A nanobody against the delta subunit of DNA polymerase III

The target was the delta subunit of DNA polymerase III from Alphaproteobacteria, possibly just one domain of it.

Target sequence: MSELFSLVAELRRPRLLIRAARAGLQEYNRNRDLKRLTRLADAPSPDRALRLLIEEEARIEATRKAGEAGYSLSRHIELLIAMMGELRLLPRPNGA

The site combined an arginine-rich stretch near the N-terminus with a largely hydrophobic helix near the C-terminus. The binder was a 126-residue nanobody, numbered here sequentially along its chain.

Starting design: QVQLQESGGGLVQAGGSLTLSCAVSGLTPLIVIFGWFRQAPGKEREFVAAIKVVGGSTYYTDSVKGRFTISRDNAKNTVFLQMNSLKPEDTAVYYCAAAEVFGGYGVRDPEEYDYWGQGTQVTVSS

Here is the predicted structure of the unmutated complex.
Amino acid sequence: MSELFSLVAELRRPRLLIRAARAGLQEYNRNRDLKRLTRLADAPSPDRALRLLIEEEARIEATRKAGEAGYSLSRHIELLIAMMGELRLLPRPNGA
Amino acid sequence: QVQLQESGGGLVQAGGSLTLSCAVSGLTPLIVIFGWFRQAPGKEREFVAAIKVVGGSTYYTDSVKGRFTISRDNAKNTVFLQMNSLKPEDTAVYYCAAAEVFGGYGVRDPEEYDYWGQGTQVTVSS
């Protein structure tokens, strides 16, 4: 669990994307949003959700860096919102 | 709604010690770094120290290494800056700051930090 937290905590993205994602976090609903984002029948555990979201976010980040015409700003922000939302659900180490 | 409130500032003689406290309320799992910055009159706000939430790694500006120690008390949601061997050049307003995930600037850059306290004055007399 702390492996995932550490991995996500060190990601670097443009400030405007992060601000937009933080603003959208209030509206995040994992039961509604994760099925669409992960393409699973039911919302997975926070650990599984975060692993899938990290993979997809990395793919879309690569398209942003490459300047690809298929890059979707709104989808990138949705992924970042879900990652923040799921990160909040991970257990934290005792005494850390 | 993360809020930071500094305390413990004051007037101290050169060579003395002071402990600053930063009470944190509204803490979220997204906070990954706490930092202390200071600003002397007419100068830019400068990095003093930072501590990462996971792992507890600490970082210091060169001029305070060996004299200042940043630490946390997780049970009380409080961040501390122990300042020993104080010098007149340490005179400044000291700010506590906190940063959430996905920062891109580094622990020493004020733009990394999303939340700031109001500041506490530290004055070191000769």

All structures and outcomes here were computed, and none was tested experimentally. Each mutant was built on the current lead, the best design up to that point, and compared with it.

We begin with K52R in CDR2, where the lysine grazed the target's Glu10. The substitution was predicted to be harmless but no help, and was not kept. The arginine sat near the target's Arg12, a like charge that may have offset any benefit.

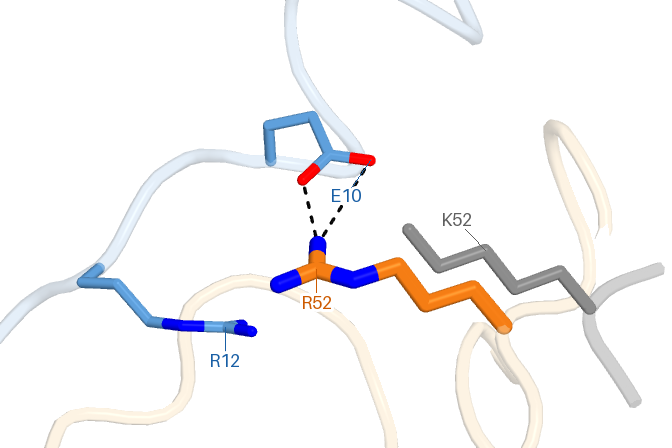
K52R beside target Glu10 and Arg12, with the old side chain gray, the new one orange and target residues blue. Here and below, any dashes link polar atoms that lie close in one sampled model; the text counts only contacts that most of the models share.

Y113F removed the hydroxyl from a CDR3 tyrosine that brushed the target's Arg15. The predicted effect was neutral, and the current lead stayed. Phenylalanine made no lasting target contact, suggesting a peripheral position.

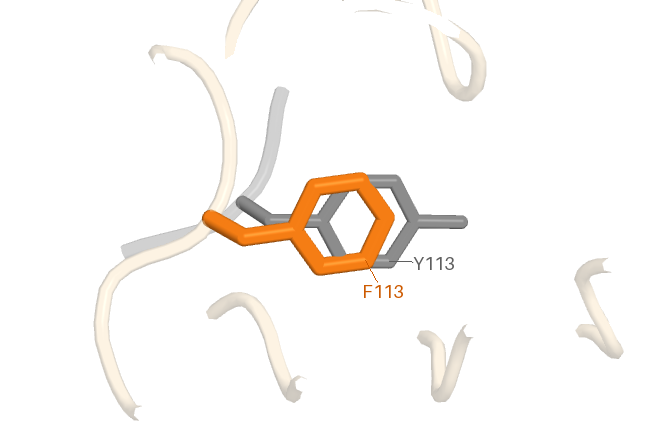
Y113F, with no target residue near enough to draw.

P29Y/E111D replaced a CDR1 proline resting on the target's Arg88 and a CDR3 glutamate with a backbone-mediated hydrogen bond to Arg15. The modelled interface improved, and this mutant became the current lead. Tyr29 kept the Arg88 contact and reached the target's Arg92, adding a hydrogen bond involving the backbone, while Asp111 only skimmed Arg15. The ring's greater reach was a plausible reason, though neither substitution was tested alone.

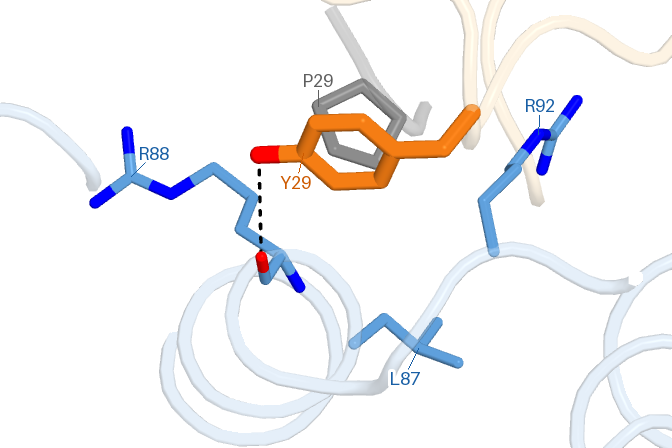
P29Y with target Leu87, Arg88 and Arg92.

I31R/Y105R changed a CDR1 isoleucine at the edge of the target's Phe5 and a CDR3 tyrosine then lying against Arg12. It was predicted to destabilize the complex severely. The nanobody could not be placed reliably, perhaps because extra positive charge suited this arginine-rich surface poorly.

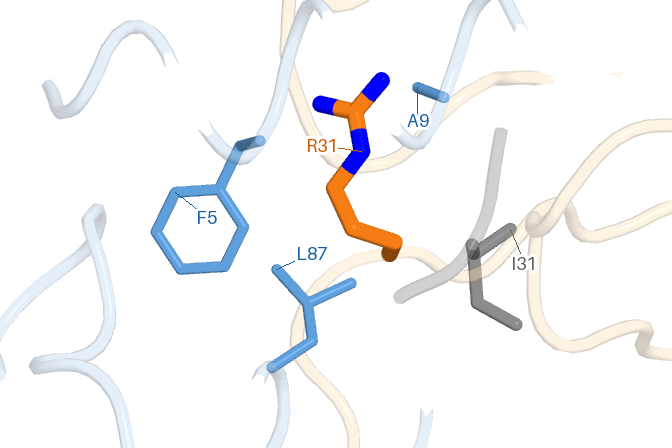
I31R with target Phe5, Ala9 and Leu87.

Y29D/F102H altered the tyrosine on the target's Arg88 and Arg92, along with a CDR3 phenylalanine nestled among Val8, Leu11, Ile18, Leu80, Met83 and Met84. The predicted effect was strongly negative. No dependable binding geometry emerged; both replacements were more polar and probably served these packing roles badly.

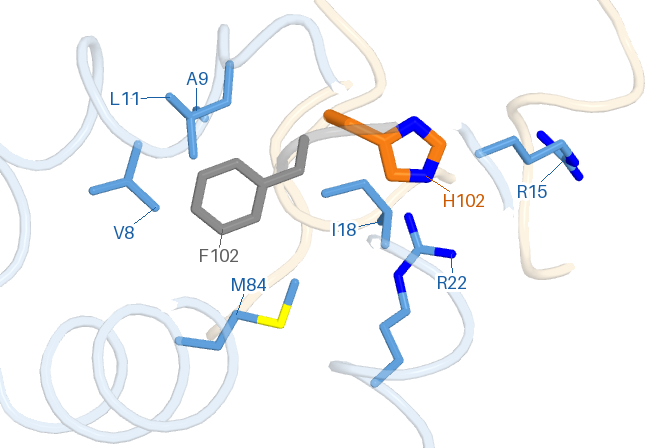
F102H with target residues including Val8, Leu11, Ile18 and Met84.

I31W/E100Y put aromatic rings in place of the isoleucine near the target's Phe5 and a CDR3 glutamate salt-bridged to Arg22. The modelled interface deteriorated. The mutant's placement was uncertain, and either the lost charge pair or the added bulk could have been responsible.

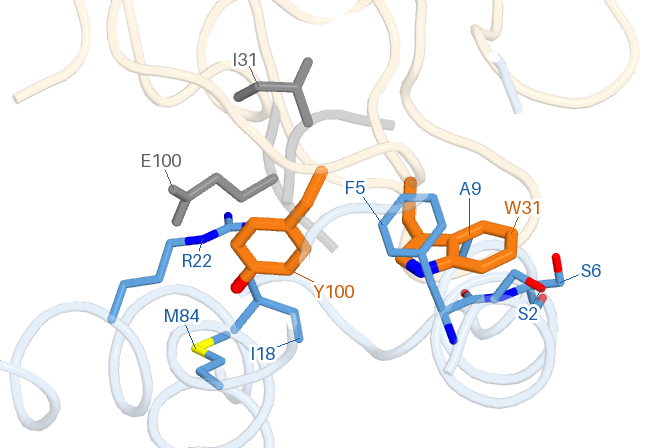
I31W/E100Y overlaid on the earlier design's pose, with target residues including Phe5, Ala9 and Arg22.

G103W/D114I, both in CDR3, replaced a glycine in slight contact with the target's Arg12, Ile18 and Arg22, and an aspartate salt-bridged to Arg22. It was predicted to stabilize the complex greatly and became the current lead. Trp103 lay against Arg12 and Ile114 against Arg22, while the binder's Leu27 gained the target's Arg92 and Tyr29 gained Phe5 and Leu90. Arginine offers a flat guanidinium group and an aliphatic stem, so packing against these may have outweighed the lost salt bridge.

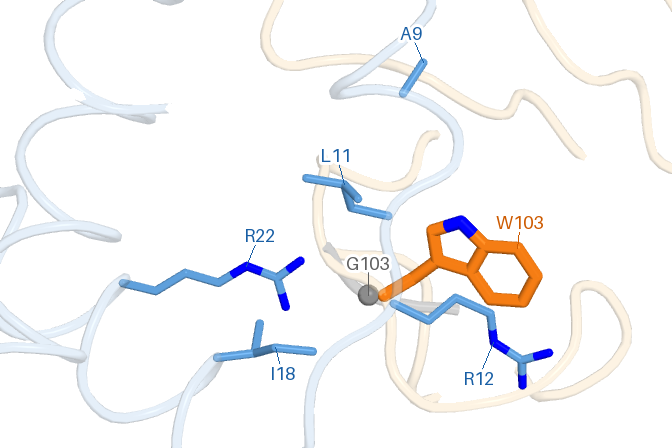
G103W with target residues including Arg12, Ile18 and Arg22.

Y29F/F102Y took a hydroxyl from the ring touching the target's Phe5, Leu87, Leu90 and Arg92, and added one to the ring in the hydrophobic pocket around Ile18 and Met83. This was predicted to be very harmful. The docking became unreliable. Burying an unpaired hydroxyl could have been costly, but so could losing the other.

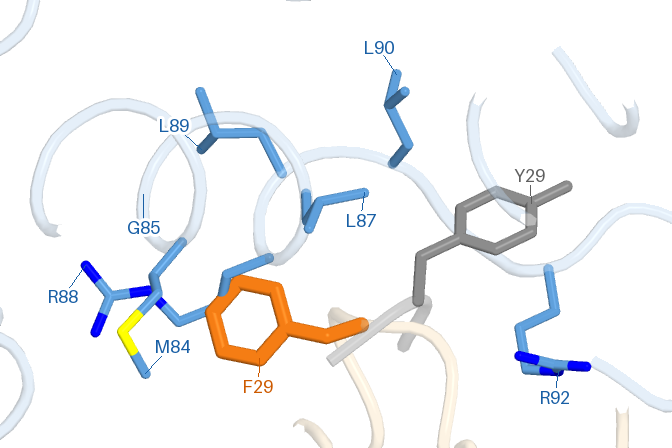
Y29F overlaid on the earlier design's pose, with target residues including Leu87, Leu90 and Arg92.

E100L changed only the glutamate paired with the target's Arg22. The predicted effect was sharply negative, leaving no trustworthy pose. As a lone substitution, it pointed directly to a need for the carboxylate, which leucine could not supply.

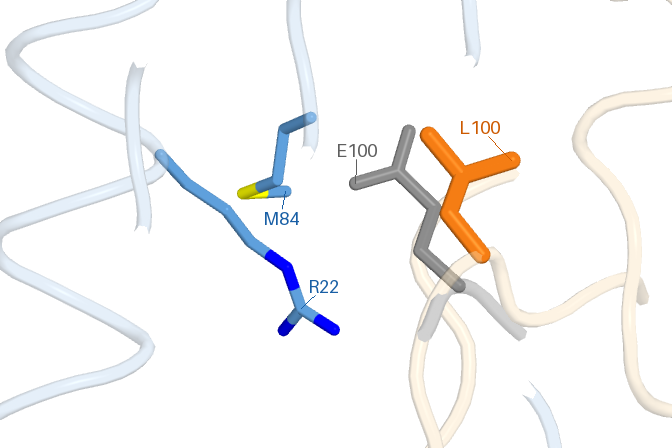
E100L overlaid on the earlier design's pose, with target Arg22 and Met84.

F102I/Y105L made aliphatic residues of the pocket phenylalanine and of a tyrosine that now leaned on and hydrogen-bonded to the target's Arg15. The modelled interface deteriorated badly. The nanobody found no convincing position, suggesting that hydrophobicity alone could not replace at least one of these rings.

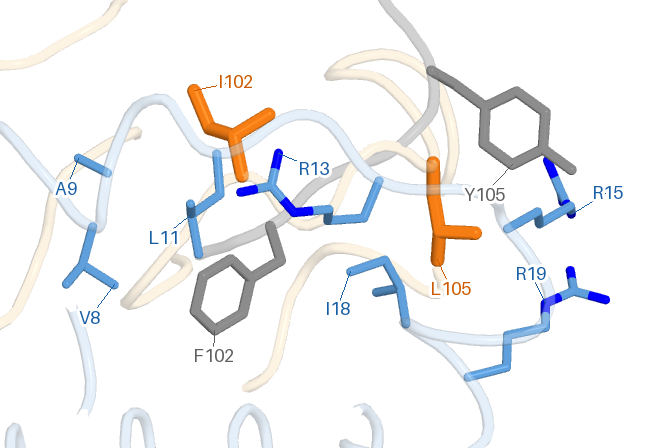
F102I/Y105L with target residues including Val8, Leu11, Arg15 and Ile18.

D109P replaced a CDR3 aspartate that had no stable contact with the target. It was predicted to be helpful and was carried forward as the current lead. Proline made no steady contact either, but the binder's Phe102 gained a backbone-to-backbone hydrogen bond with the target's Arg13, and Trp103 met Arg15 and Ile18, although Val101 lost Met84. Proline restricts the backbone and may have held the loop in a favorable shape.

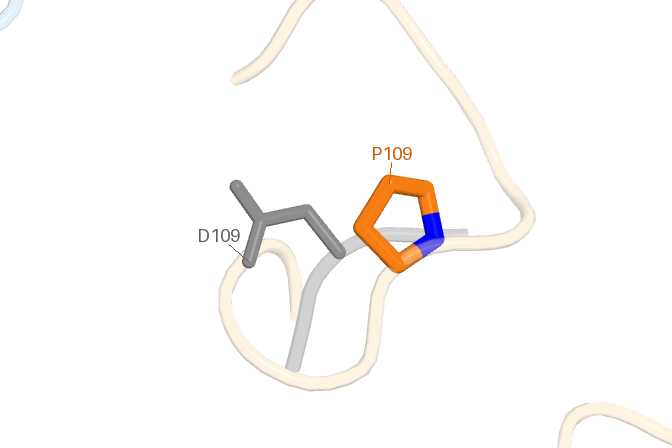
D109P, with no target residue within drawing range.

V54I/E100W enlarged a CDR2 valine touching the target's Met1, Phe5, Ser6 and Ala9, and the glutamate paired with Arg22. It was predicted to destabilize the complex markedly. Ile54 retained only Phe5, and Trp100 rested on the target's Arg22 and Leu25. As with leucine and tyrosine at position 100, the missing salt bridge was a likely cost.

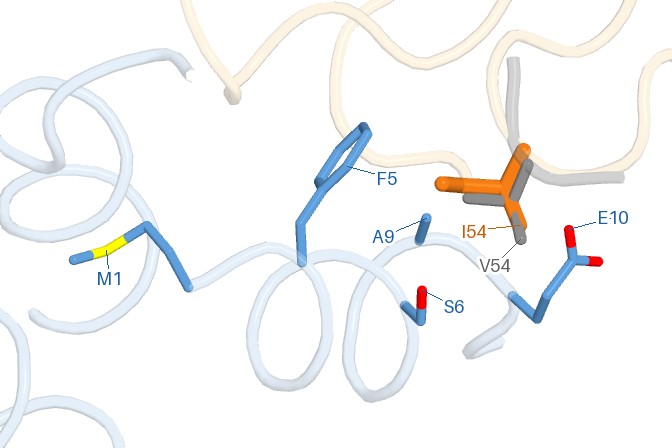
V54I with target Met1, Phe5, Ser6, Ala9 and Glu10.

Y29F/G104E changed the tyrosine spanning the target's Ser2, Phe5, Leu87, Leu90 and Arg92, and a CDR3 glycine whose backbone hydrogen-bonded to Arg12. The predicted effect was strongly negative. Phe29 still made broad contact and Glu104 formed a salt bridge with the target's Arg15, but Trp103 lost Arg15 and Arg19, and Phe102 lost its backbone bond to Arg13. A side chain at 104 may have distorted the loop, though the hydroxyl at 29 was also gone.

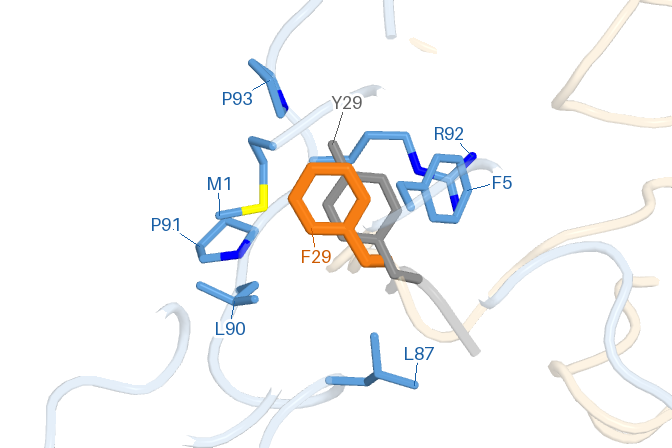
Y29F with target residues including Met1, Phe5, Leu90, Arg92 and Pro93.

Y29S/Y105S shrank that same CDR1 tyrosine and the CDR3 tyrosine, which lay on the target's Arg12 and hydrogen-bonded to the Arg13 backbone. The modelled interface deteriorated greatly. Ser29 merely grazed the target's Phe5, Leu87 and Arg88, and Ser105 hardly reached Arg12. Hydroxyls without rings apparently covered too little surface.

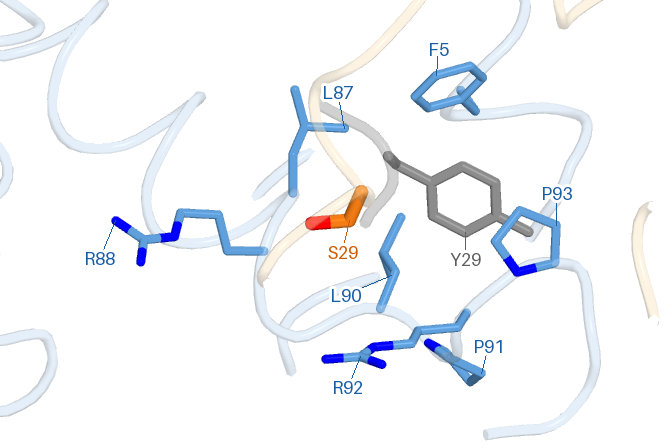
Y29S with target residues including Phe5, Leu87 and Arg88.

L27Y/Y29R replaced a CDR1 leucine against the target's Arg92 and the tyrosine reaching from Phe5 to Leu90. This pair was predicted to be highly harmful. Tyr27 made a backbone-mediated hydrogen bond to Arg92, while Arg29 kept Phe5 and bonded to the target's Pro91 backbone, but left Leu87 and Leu90. The new polar bonds probably did not repay the lost packing.

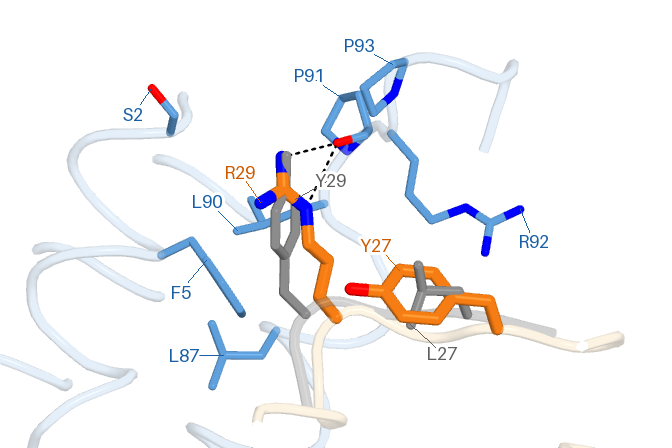
L27Y/Y29R with target residues including Phe5, Leu87, Pro91 and Arg92.

L30Q/E112R changed a CDR1 leucine lying on the target's Met84, Leu87 and Arg88, and a CDR3 glutamate salt-bridged to Arg15. It was predicted to destabilize the complex substantially. Gln30 hydrogen-bonded to Arg88 but lost Met84, Arg112 made no lasting contact, and Trp103 slipped off the target's Arg15 and Ile18. Both the charge reversal and the reduced hydrophobic contact could have contributed.

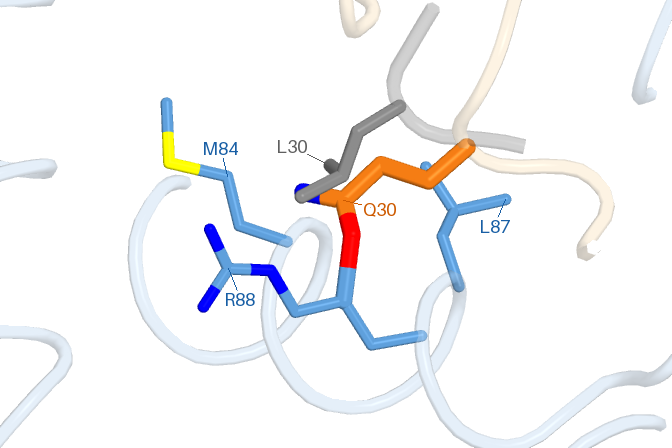
L30Q with target Met84, Leu87 and Arg88.

The best design overall carried P29Y/G103W/D109P/E111D/D114I. Its interface was confidently modelled and predicted to be far better than the starting one.

Final design: QVQLQESGGGLVQAGGSLTLSCAVSGLTYLIVIFGWFRQAPGKEREFVAAIKVVGGSTYYTDSVKGRFTISRDNAKNTVFLQMNSLKPEDTAVYYCAAAEVFWGYGVRPPDEYIYWGQGTQVTVSS

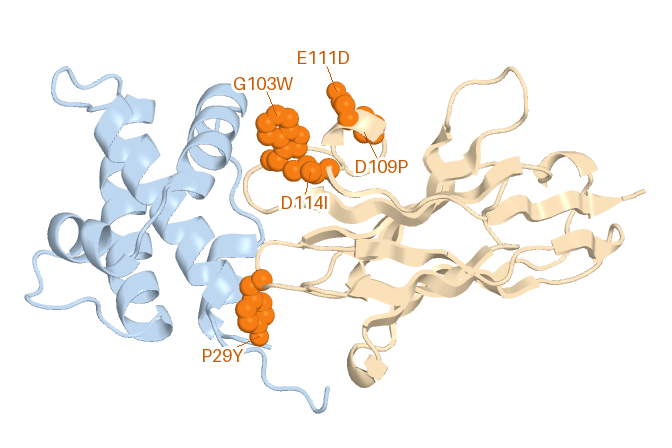
The final complex, with the target pale blue, the binder pale orange and side chains that differ from the start as orange spheres.

The predictions favored a binder that covered this target's hydrophobic patches and met its arginines with rings and well-placed acids. In CDR1, that meant Tyr29 across the target's Phe5, Leu87, Leu90 and Arg92, with nonpolar Leu30 on Met84, while CDR2 offered compact Val54 to the N-terminus. In CDR3, it meant Phe102 in the hydrophobic pocket, Trp103, Tyr105 and Ile114 against arginines, and Gly104 and Pro109 probably shaping the loop. Glu100 paired with the target's Arg22, and Asp111 and Glu112 with Arg15.

Only Glu100 and Pro109 were singled out by lone substitutions; support for the rest came from paired changes and modelled contacts. Within that limit, the predictions argued against removing the acid at 100, adding positive charge near the target's arginines, making the hydrophobic contacts polar, or replacing the rings at 29, 102 and 105, even with close relatives.